Supplementary Note: Sequential mutations in an antibody Fv directed at the YedF-like protein

Phe84 is the most distinctive residue of the site considered here: an aromatic side chain on a helix, set among charged neighbours that include Asp83, Asp86, Lys88 and Asp89. Close by, a strand carries Thr95, Ile96 and Ser97 and leads into Asn98. The target is the sulfurtransferase-like selenium metabolism protein YedF from bacteria, and the binder is an antibody Fv with a heavy chain (HC) and a light chain (LC). Binder residues are always marked HC or LC, and all chains are numbered sequentially from their first residue. Every structure and every binding effect below is a plausible computed prediction, not a measurement.

Target sequence: MEKEKQSVVNITSDKMGRGDDDLGGILMQSFVNTLIKLDPIPSKIIFYNSAVTLCIESSPVVDSLKELENKGVELLICGTCADFFDIKDKIGAGTISNMYTILETLNSADRVITP

Starting design: VH: QVQLQESGAELVRPGASVKLSCKASGYTFTVLFMNWVKQRPGQGLEWIGNILLKDGRTNYNQKFKDKATLTVDKSSNTAYIQLSSPTSEDSAVYYCTRNDDGPDYWGQGTTLTVSA VL: DIQLTQSPALMSASPGEKVTMTCSASSSIQDLYWYQQKPRSSPKPWIYLNSFLASGVPARFSGSGSGTSYSLTISSMEAEDAATYYCQQNYSYPRTFGGGTKLELK

Here is the predicted structure of the unmutated complex.
């Protein structure tokens, strides 16, 4: 029986790439909004640093993240980062996690995509 | 190496405001919250609140909102807790702690005694 | 507020006995922390993130659990394990501690 491959998306910022911040913000929104269209979709998505702000109820991508979560994608939010950005009580999608679970997820992934 | 050094024991009269300190050393802790925890003699632990060293942003346990004021001096990496109008109920050991995804760091505790 | 209920409040164990104590959360949390405290001493980090032992903690200790139900286990009681153990959640504000389990040597 062949083991199912696990793709993990590691989102490290609210902006995709370095350069122009306004463009980076638009690119990250497009990236997140497009994830549901992948076949297979990723099994888990990690958010740390400013990426945790993508997961709040007021985020322009929160509906896409909720859709991914409803499809069984696990959304892992760095707890220390959520504290720093003051968003723990504003989370619209995802679950507060920790650095060990994040590292374990990355270390056991068959493939890691970092936008 | 992270170390949290708290100020020494205090003996105060009821109503005399008191300010306790917690100095962090090691790497800069400006982006991490410093927590304050109270323990009355023979009793359990109560979280008072925390403060971000970088900008002074606070979260308070509602129980302590009118009793405790948390402040920081960023230049010295020192967090403070000020207790207003102390009563015998405020006699306790006060700990500062830093907690993230790893094992916590705790100060040695400051004993506050409020005597008549 | 997430309330943590520790059971039992007081227990005794003889050297060599297996010890299990519990921490129940009033709603689901992600990770639980355990502290050991001896008289006239500060609490010491003991177990973090449900199951990881803090530095210097003997291998006879273990932690487990998820959701609302967590436990600390000592595989074989030793005299120095007599202490009060507290659980703590950091999932939501206010951060809360359990009431403690006092473990005595029988």
């Amino acid at each position: 029986m062949e083991k199912e491959k696990q793709s993990v998306v590691n989102i490290t910022s609210d902006k995709m790439g370095r350069g122009d911040d306004d463009l980076g913000g638009i690119l990250m929104q497009s990236f997140v909004n497009t994830l549901i269209k992948l076949d297979p979709i990723p099994s888990k998505i990690i958010f740390y640093n400013s990426a945790v702000t993508l997961c709040i109820e007021s985020s322009p991508v929160v509906d896409s993240l909720k859709e991914l979560e409803n499809k069984g994608v696990e959304l892992l939010i760095c707890g220390t980062c959520a504290d720093f950005f003051d968003i723990k009580d504003k989370i619209g999608a995802g679950t507060i996690s920790n650095m060990y679970t994040i590292l374990e997820t990355l270390n056991s992934a068959d493939r890691v995509i970092t936008p | 190496q992270v170390q949290l050094q708290e100020s020494g024991a205090e003996l105060v009269r009821p109503g005399a405001s008191v300010k306790l300190s917690c100095k962090a050393s090691g790497y800069t802790f400006t982006v991490l919250f410093m927590n304050w925890v109270k323990q009355r003699p023979g009793q359990g632990l109560e979280w008072i609140g925390n403060i971000l060293l970088k900008d002074g942003r606070t979260n308070y346990n509602q129980k302590f909102k009118d009793k405790a004021t948390l402040t920081v001096d960023k230049s010295s990496n020192t967090a403070y807790i000020q207790l207003s109008s102390p009563t015998s109920e405020d006699s306790a050991v006060y700990y500062c702690t830093r907690n993230d995804d790893g094992p916590d760091y705790w100060g040695q505790g400051t004993t506050l005694t409020v005597s008549a | 507020d997430i309330q943590l209920t520790q059971s039992p409040a007081l227990m005794s164990a003889s050297p060599g006995e297996k010890v299990t104590m519990t921490c129940s959360a009033s709603s689901s949390i992600q990770d639980l922390y355990w502290y050991q405290q001896k008289p006239r001493s500060s609490p010491k980090p003991w177990i973090y993130l449900n199951s990881f032992l803090a530095s210097g903690v003997p291998a006879r200790f273990s932690g487990s659990g998820s959701g609302t139900s967590y436990s600390l286990t000592i595989s074989s009681m030793e005299a120095e394990d007599a202490a009060t153990y507290y659980c703590q959640q950091n999932y939501s504000y206010p951060r809360t501690f359990g009431g403690g389990t006092k473990l005595e040597l029988k």

The starting design has no reliably modelled placement on the target, so its contacts cannot be read. Each design below is compared with the incumbent, the best design up to that point.

1. Design 1 carries LC D31K, which reverses a charge in CDR-L1. The mutation is predicted to be deleterious, and the incumbent stays. Neither Asp31 nor Lys31 can be assigned a trustworthy contact, because neither model settles into a dependable placement. The contacts therefore do not explain the loss, though a full charge reversal is a drastic change for any residue near a charged surface.

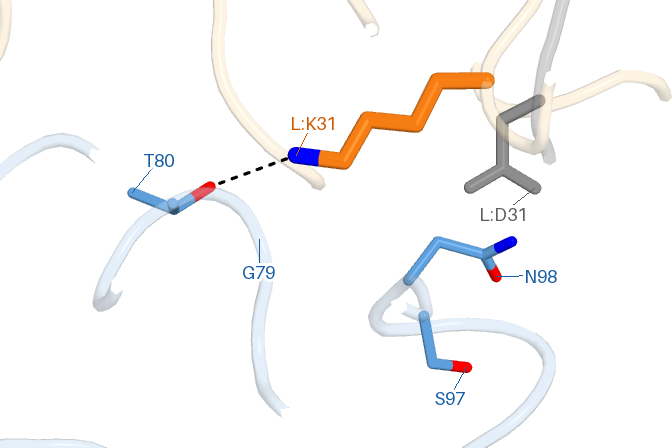
Close-up of LC D31K, with the old binder laid onto the new pose; the old side chain is gray, the new one orange, and target residues Gly79, Thr80, Ser97 and Asn98 are blue. Here and below, any dashes link polar atoms that lie close in one sampled model; a bond that most other predictions lack is treated as absent in the text.

2. In design 2, HC K54R exchanges one basic side chain for another in CDR-H2. It is predicted to be neutral and is not carried forward. Arg54 is modelled against the ring of target Phe84, whereas the position of Lys54 was unresolved. Since both residues are long and positively charged, a small effect is perhaps unsurprising.

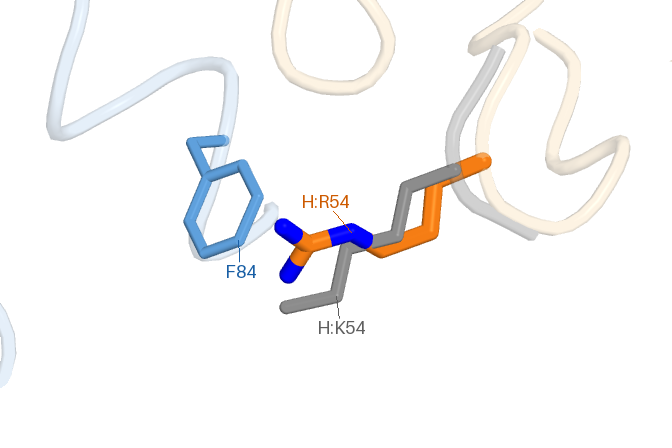
Close-up of HC K54R with target residue Phe84.

3. LC Y91G, in CDR-L3, defines design 3. Predicted affinity decreases, so the mutation is dropped. No dependable contact is available for either residue. Glycine does remove the whole aromatic side chain, and the loss may reflect that missing surface.

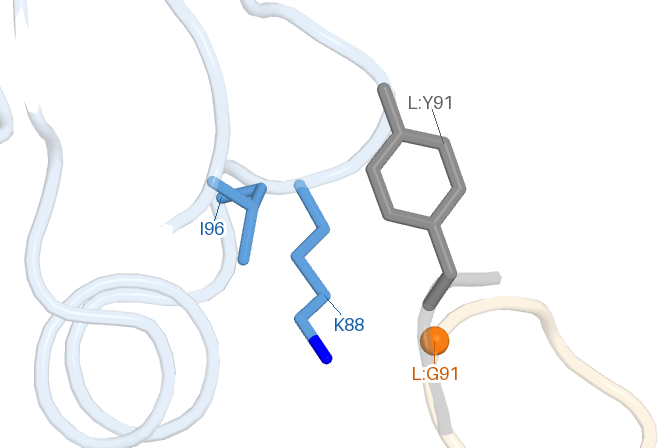
Close-up of LC Y91G with target residues Lys88 and Ile96.

4. Design 4 tests HC R57P in CDR-H2 and is predicted to be deleterious; Arg57 is retained. Again the models offer no firm contact before or after. Proline takes away a positive charge, which could matter next to the acidic residues Asp83 and Asp86, but this remains an inference.

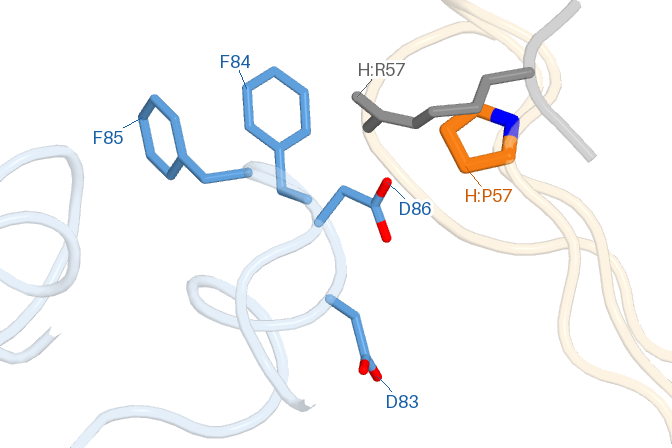
Close-up of HC R57P with target residues Asp83, Phe84, Phe85 and Asp86.

5. With HC N59K, design 5 places a basic residue near the end of CDR-H2. The mutation is predicted to be beneficial, and Lys59 enters the incumbent. Asn59 had no resolved partner, while Lys59 forms a salt bridge with target Asp86. The likely reason is charge: asparagine is neutral, and lysine can pair with an acidic side chain.

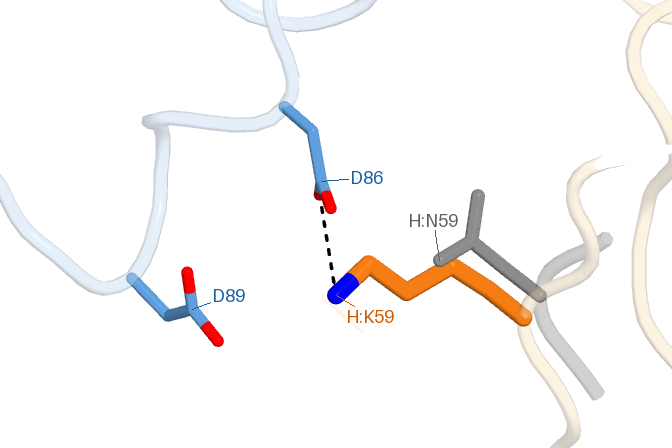
Close-up of HC N59K with target residues Asp86 and Asp89.

6. Design 6 bears HC D100G, in CDR-H3. Predicted affinity is essentially unchanged, and Asp100 stays. The aspartate made no lasting contact with the target, and Gly100 only grazes Thr80. Little seems to be lost because the aspartate side chain was contributing little.

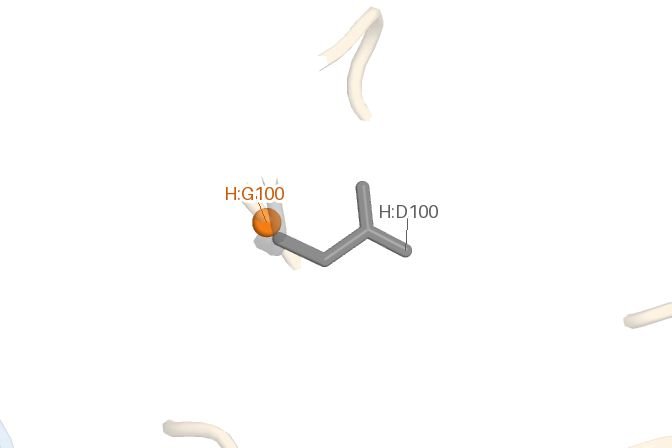
Close-up of HC D100G; no target residue is close enough to be drawn.

7. Four mutations arrive together in design 7: HC F33K in CDR-H1, HC D100G and HC D101E in CDR-H3, and LC N90D in CDR-L3. The combination is predicted to be beneficial, and all four are carried forward. Phe33 had rested against target Asp83; Lys33 still does, and it adds a hydrogen bond to the Asp83 backbone and salt bridges with Asp83 and Asp86. LC Asp90 keeps a backbone hydrogen bond to Lys88 and adds a salt bridge. HC Glu101 keeps the hydrogen bond to Thr80 but gives up packing on Met99, and Gly100 again makes only slight contact with Thr80. Elsewhere, HC Arg57 replaces HC Lys59 as a partner of Asp86. Better charge matching is a reasonable explanation, but the gain cannot be assigned to any one mutation.

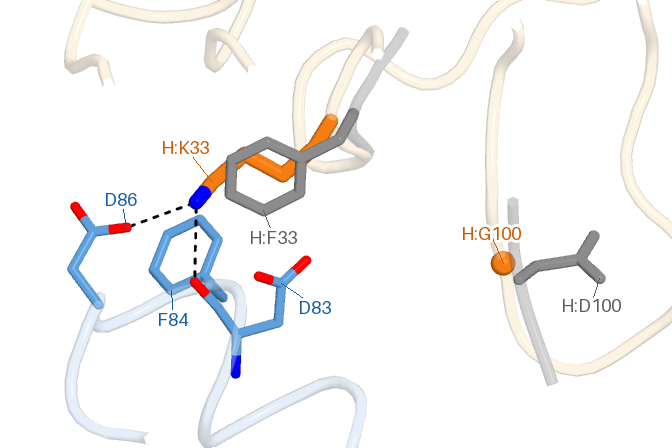
Close-up of HC F33K and HC D100G with target residues Asp83, Phe84 and Asp86.

8. HC E101D, the only change in design 8, shortens an acidic side chain in CDR-H3. It is predicted to be neutral, and the incumbent keeps Glu101. The hydrogen bond from Glu101 to target Thr80 disappears, and Asp101 finds no lasting replacement, probably because it is shorter. That the prediction hardly moves suggests this hydrogen bond counts for little here.

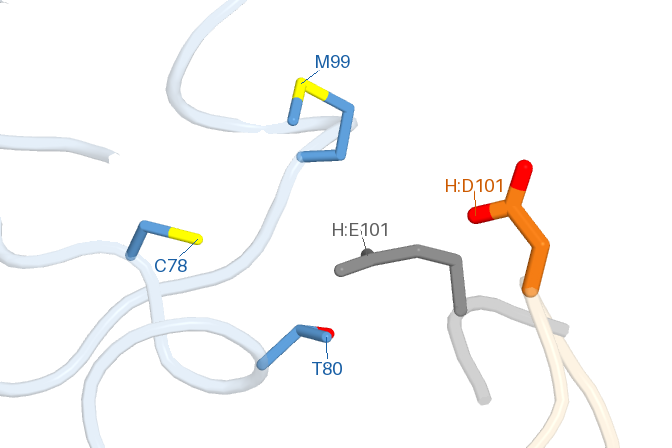
Close-up of HC E101D with target residues Cys78, Thr80 and Met99.

9. In CDR-L3, design 9 has LC D90K. The mutation is predicted to be deleterious, and Asp90 remains. The backbone hydrogen bond to target Lys88 survives, but the salt bridge with that lysine is gone. Placing one lysine beside another probably replaces attraction with repulsion. HC Lys33 also loses its salt bridge with Asp83, and LC Tyr93 its packing on Asp89.

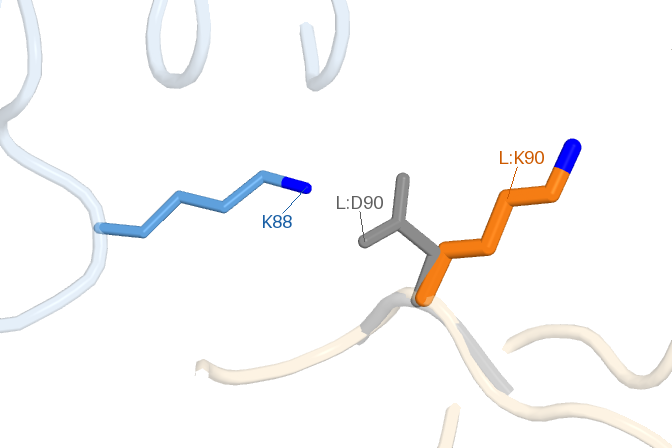
Close-up of LC D90K with target residue Lys88.

10. Design 10 contains LC F52N, a change from aromatic to polar in CDR-L2. Predicted affinity increases, and Asn52 joins the incumbent. Phe52 had packed on target Tyr100; Asn52 has only a light contact with Asn98. The direct contacts alone do not explain the gain, and those elsewhere point both ways. HC Glu101 now packs on Asn98 and bonds to the Met99 backbone, and the backbone of HC Gly100 bonds to Thr80. In exchange, salt bridges from HC Lys33 to Asp83 and HC Lys59 to Asp89 are lost, as is the Glu101 bond to Thr80. A polar residue may simply suit the surroundings of Asn98 better.

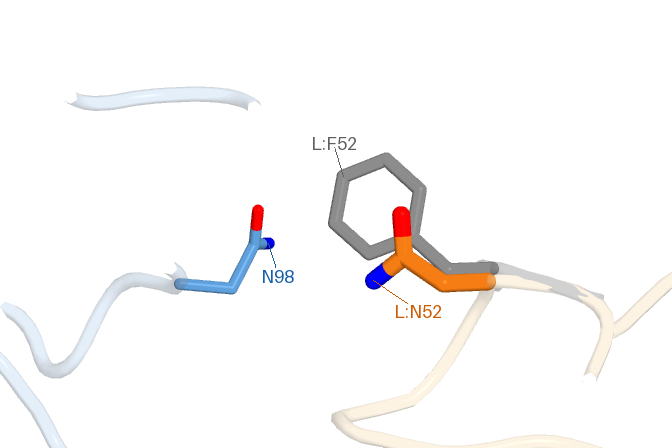
Close-up of LC F52N, with the old binder laid onto the new pose, and target residue Asn98.

11. Design 11 introduces HC G102E in CDR-H3 and is predicted to be deleterious, so Gly102 stays. Neither residue has a lasting target contact, which means any effect must be indirect. Around it, HC Glu101 leaves Asn98 and bonds to Thr80 again, HC Gly100 loses its backbone bond to Thr80, and LC Asp31 no longer packs on Lys88. The bulk and charge of glutamate may disturb the loop.

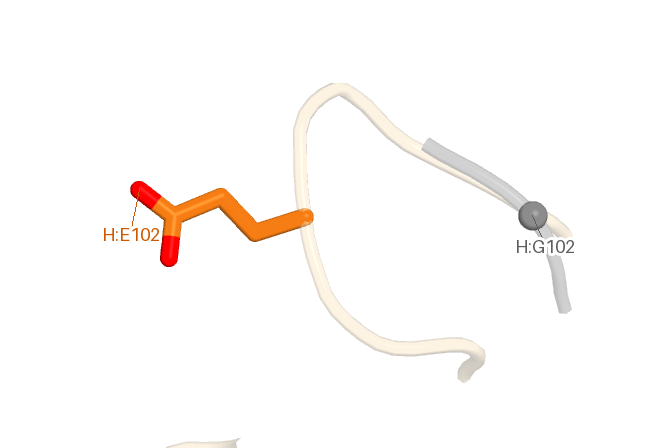
Close-up of HC G102E, with the old binder laid onto the new pose; no target residue is close enough to be drawn.

12. For design 12 the mutation is LC Y91V in CDR-L3. Predicted affinity decreases, and Tyr91 is kept. Tyr91 packs on target Lys88, Asp89 and Ile96; Val91 only brushes Lys88 and Asp89 and does not reach Ile96. Valine is smaller and lacks the aromatic ring, which plausibly accounts for the loss. Nearby light-chain contacts with Lys88, Ser97 and Asp89 also vanish.

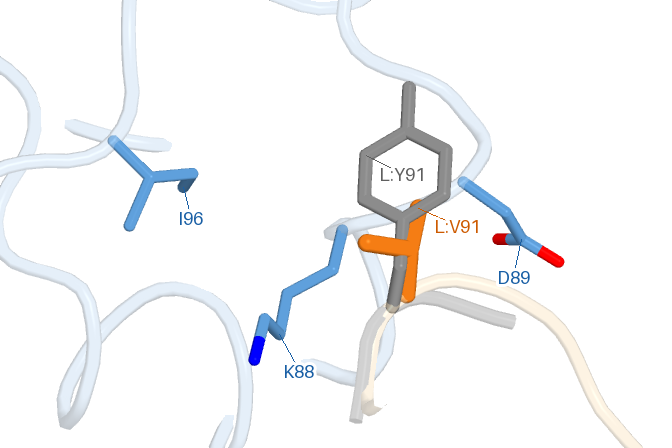
Close-up of LC Y91V with target residues Lys88, Asp89 and Ile96.

13. Design 13 combines LC L49H in CDR-L2 with LC D90A, S92T and Y93M in CDR-L3. The set is predicted to be strongly deleterious, and none of it is retained. His49 keeps packing on target Asn98 but loses Ile96 and Ser97. Ala90 retains the backbone hydrogen bond to Lys88 without the salt bridge. Thr92 has no lasting contact where Ser92 bonded to and packed on Asp89, and Met93 lacks the hydrogen bond and packing that Tyr93 made with Asp86. Losing several polar and charged contacts at once probably hurts, but the shares cannot be separated.

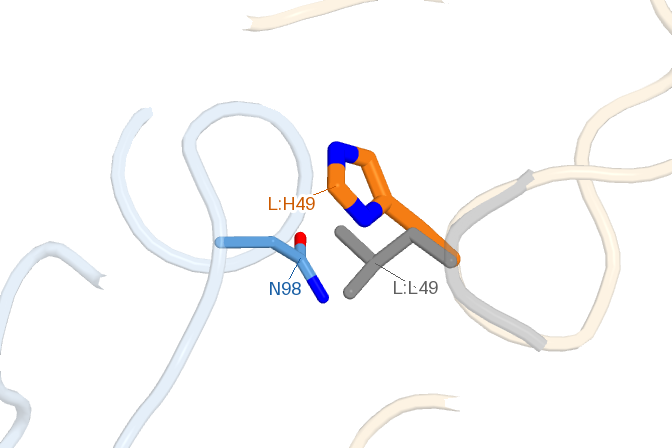
Close-up of LC L49H, with the old binder laid onto the new pose, and target residue Asn98.

14. HC D55N, in CDR-H2, is the mutation in design 14. It is predicted to be deleterious, and Asp55 remains. Neither side chain has a lasting target contact, so the direct contacts give no explanation. The changes lie in CDR-H3: HC Asn99 loses its hydrogen bond to Asp83, Gly100 its backbone bond to Thr80, and Glu101 shifts from Asn98 to Thr80.

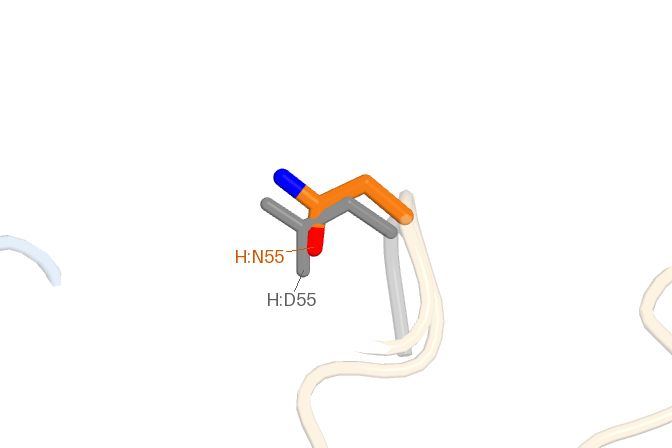
Close-up of HC D55N; no target residue is close enough to be drawn.

15. Design 15 returns to CDR-L1 with LC D31S. Predicted affinity decreases sharply, and Asp31 is kept. The aspartate packs on target Lys88 and forms a salt bridge with it, while Ser31 has no lasting contact. Serine carries no charge to pair with the lysine, which is the likeliest reason for the loss.

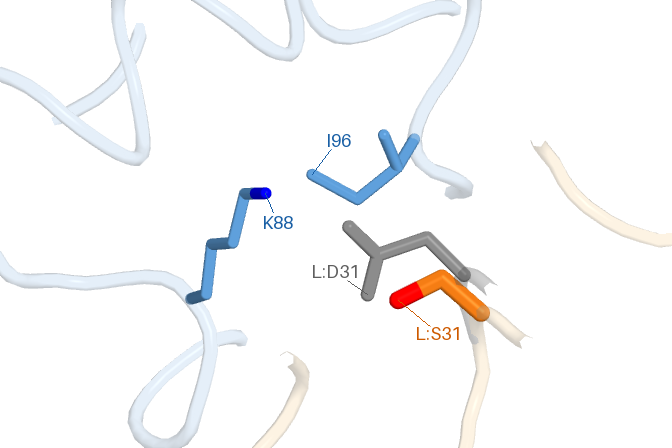
Close-up of LC D31S with target residues Lys88 and Ile96.

16. HC V31Y puts a large aromatic residue into CDR-H1 in design 16. The mutation is predicted to be deleterious, and Val31 stays. Val31 packs on target Phe84, but Tyr31, despite its ring, makes only marginal contact there. The larger side chain may not fit the space. CDR-H3 also rearranges, losing the Asn99 bond to Asp83 and the Glu101 packing on Asn98.

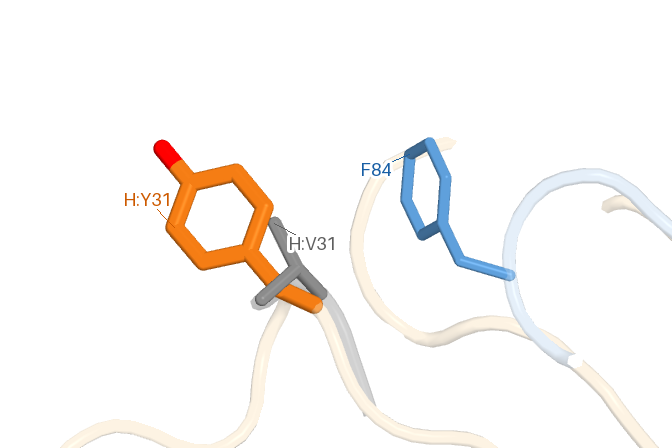
Close-up of HC V31Y with target residue Phe84.

17. Design 17 carries HC L52P in CDR-H2. It is predicted to be deleterious, so Leu52 is retained. Leu52 packs on target Phe84, and Pro52 has no lasting contact, probably because it offers a smaller, more rigid side chain. HC Arg57 also loses its bond to the Phe84 backbone, and HC Asn99 its bond to Asp83.

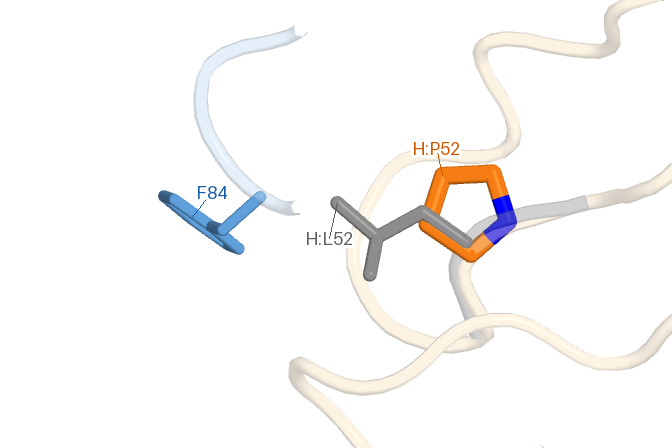
Close-up of HC L52P with target residue Phe84.

The best design overall is therefore design 10, which carries HC F33K, N59K, D100G and D101E with LC F52N and N90D. It is predicted to bind far better than the starting design, and its modelled interface is held with moderate confidence.

Final design: VH: QVQLQESGAELVRPGASVKLSCKASGYTFTVLKMNWVKQRPGQGLEWIGNILLKDGRTKYNQKFKDKATLTVDKSSNTAYIQLSSPTSEDSAVYYCTRNGEGPDYWGQGTTLTVSA VL: DIQLTQSPALMSASPGEKVTMTCSASSSIQDLYWYQQKPRSSPKPWIYLNSNLASGVPARFSGSGSGTSYSLTISSMEAEDAATYYCQQDYSYPRTFGGGTKLELK

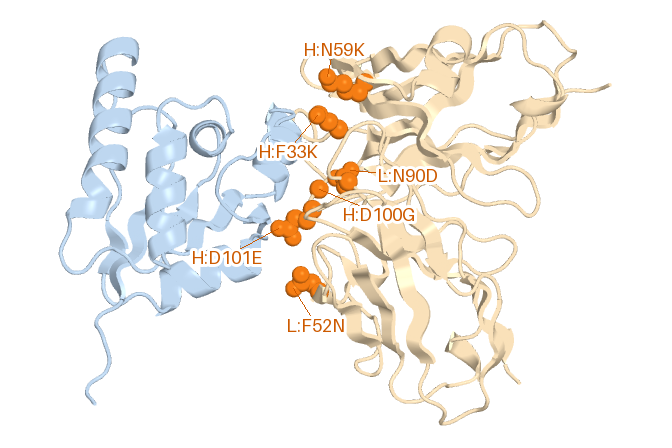
The whole final complex, with the target in pale blue, the binder in pale orange, and the side chains that differ from the start as orange spheres.

What this target wants from a binder, as far as the predictions favor it, is a match to three neighbouring features.

Target Lys88 favors acidic light-chain partners. At LC position 31, aspartate is preferred to both lysine and serine. At LC position 90, lysine is unfavorable, and alanine appears only in a losing combination, so the case for aspartate there is good but less cleanly isolated. LC Tyr91 should remain a broad aromatic, since glycine and valine both lose.

Asp83 and Asp86 favor basic heavy-chain residues. HC Lys59 helps on its own, although it has no listed contact in the final model. HC Lys33 contacts both acidic residues there, but it arrived with other mutations. HC Arg57 pairs with Asp86, and proline is unfavorable in its place.

Phe84 favors compact aliphatic packing from HC Val31 and Leu52; tyrosine at the first and proline at the second are best avoided.

Asparagine is preferred to phenylalanine at LC position 52. In CDR-H3, position 100 tolerates glycine and position 101 accepts either acidic residue, as tested before Asn52 was present, but glutamate at position 102 is unfavorable. HC Asp55 should also be kept, for reasons the contacts do not reveal: a residue can matter without touching the target.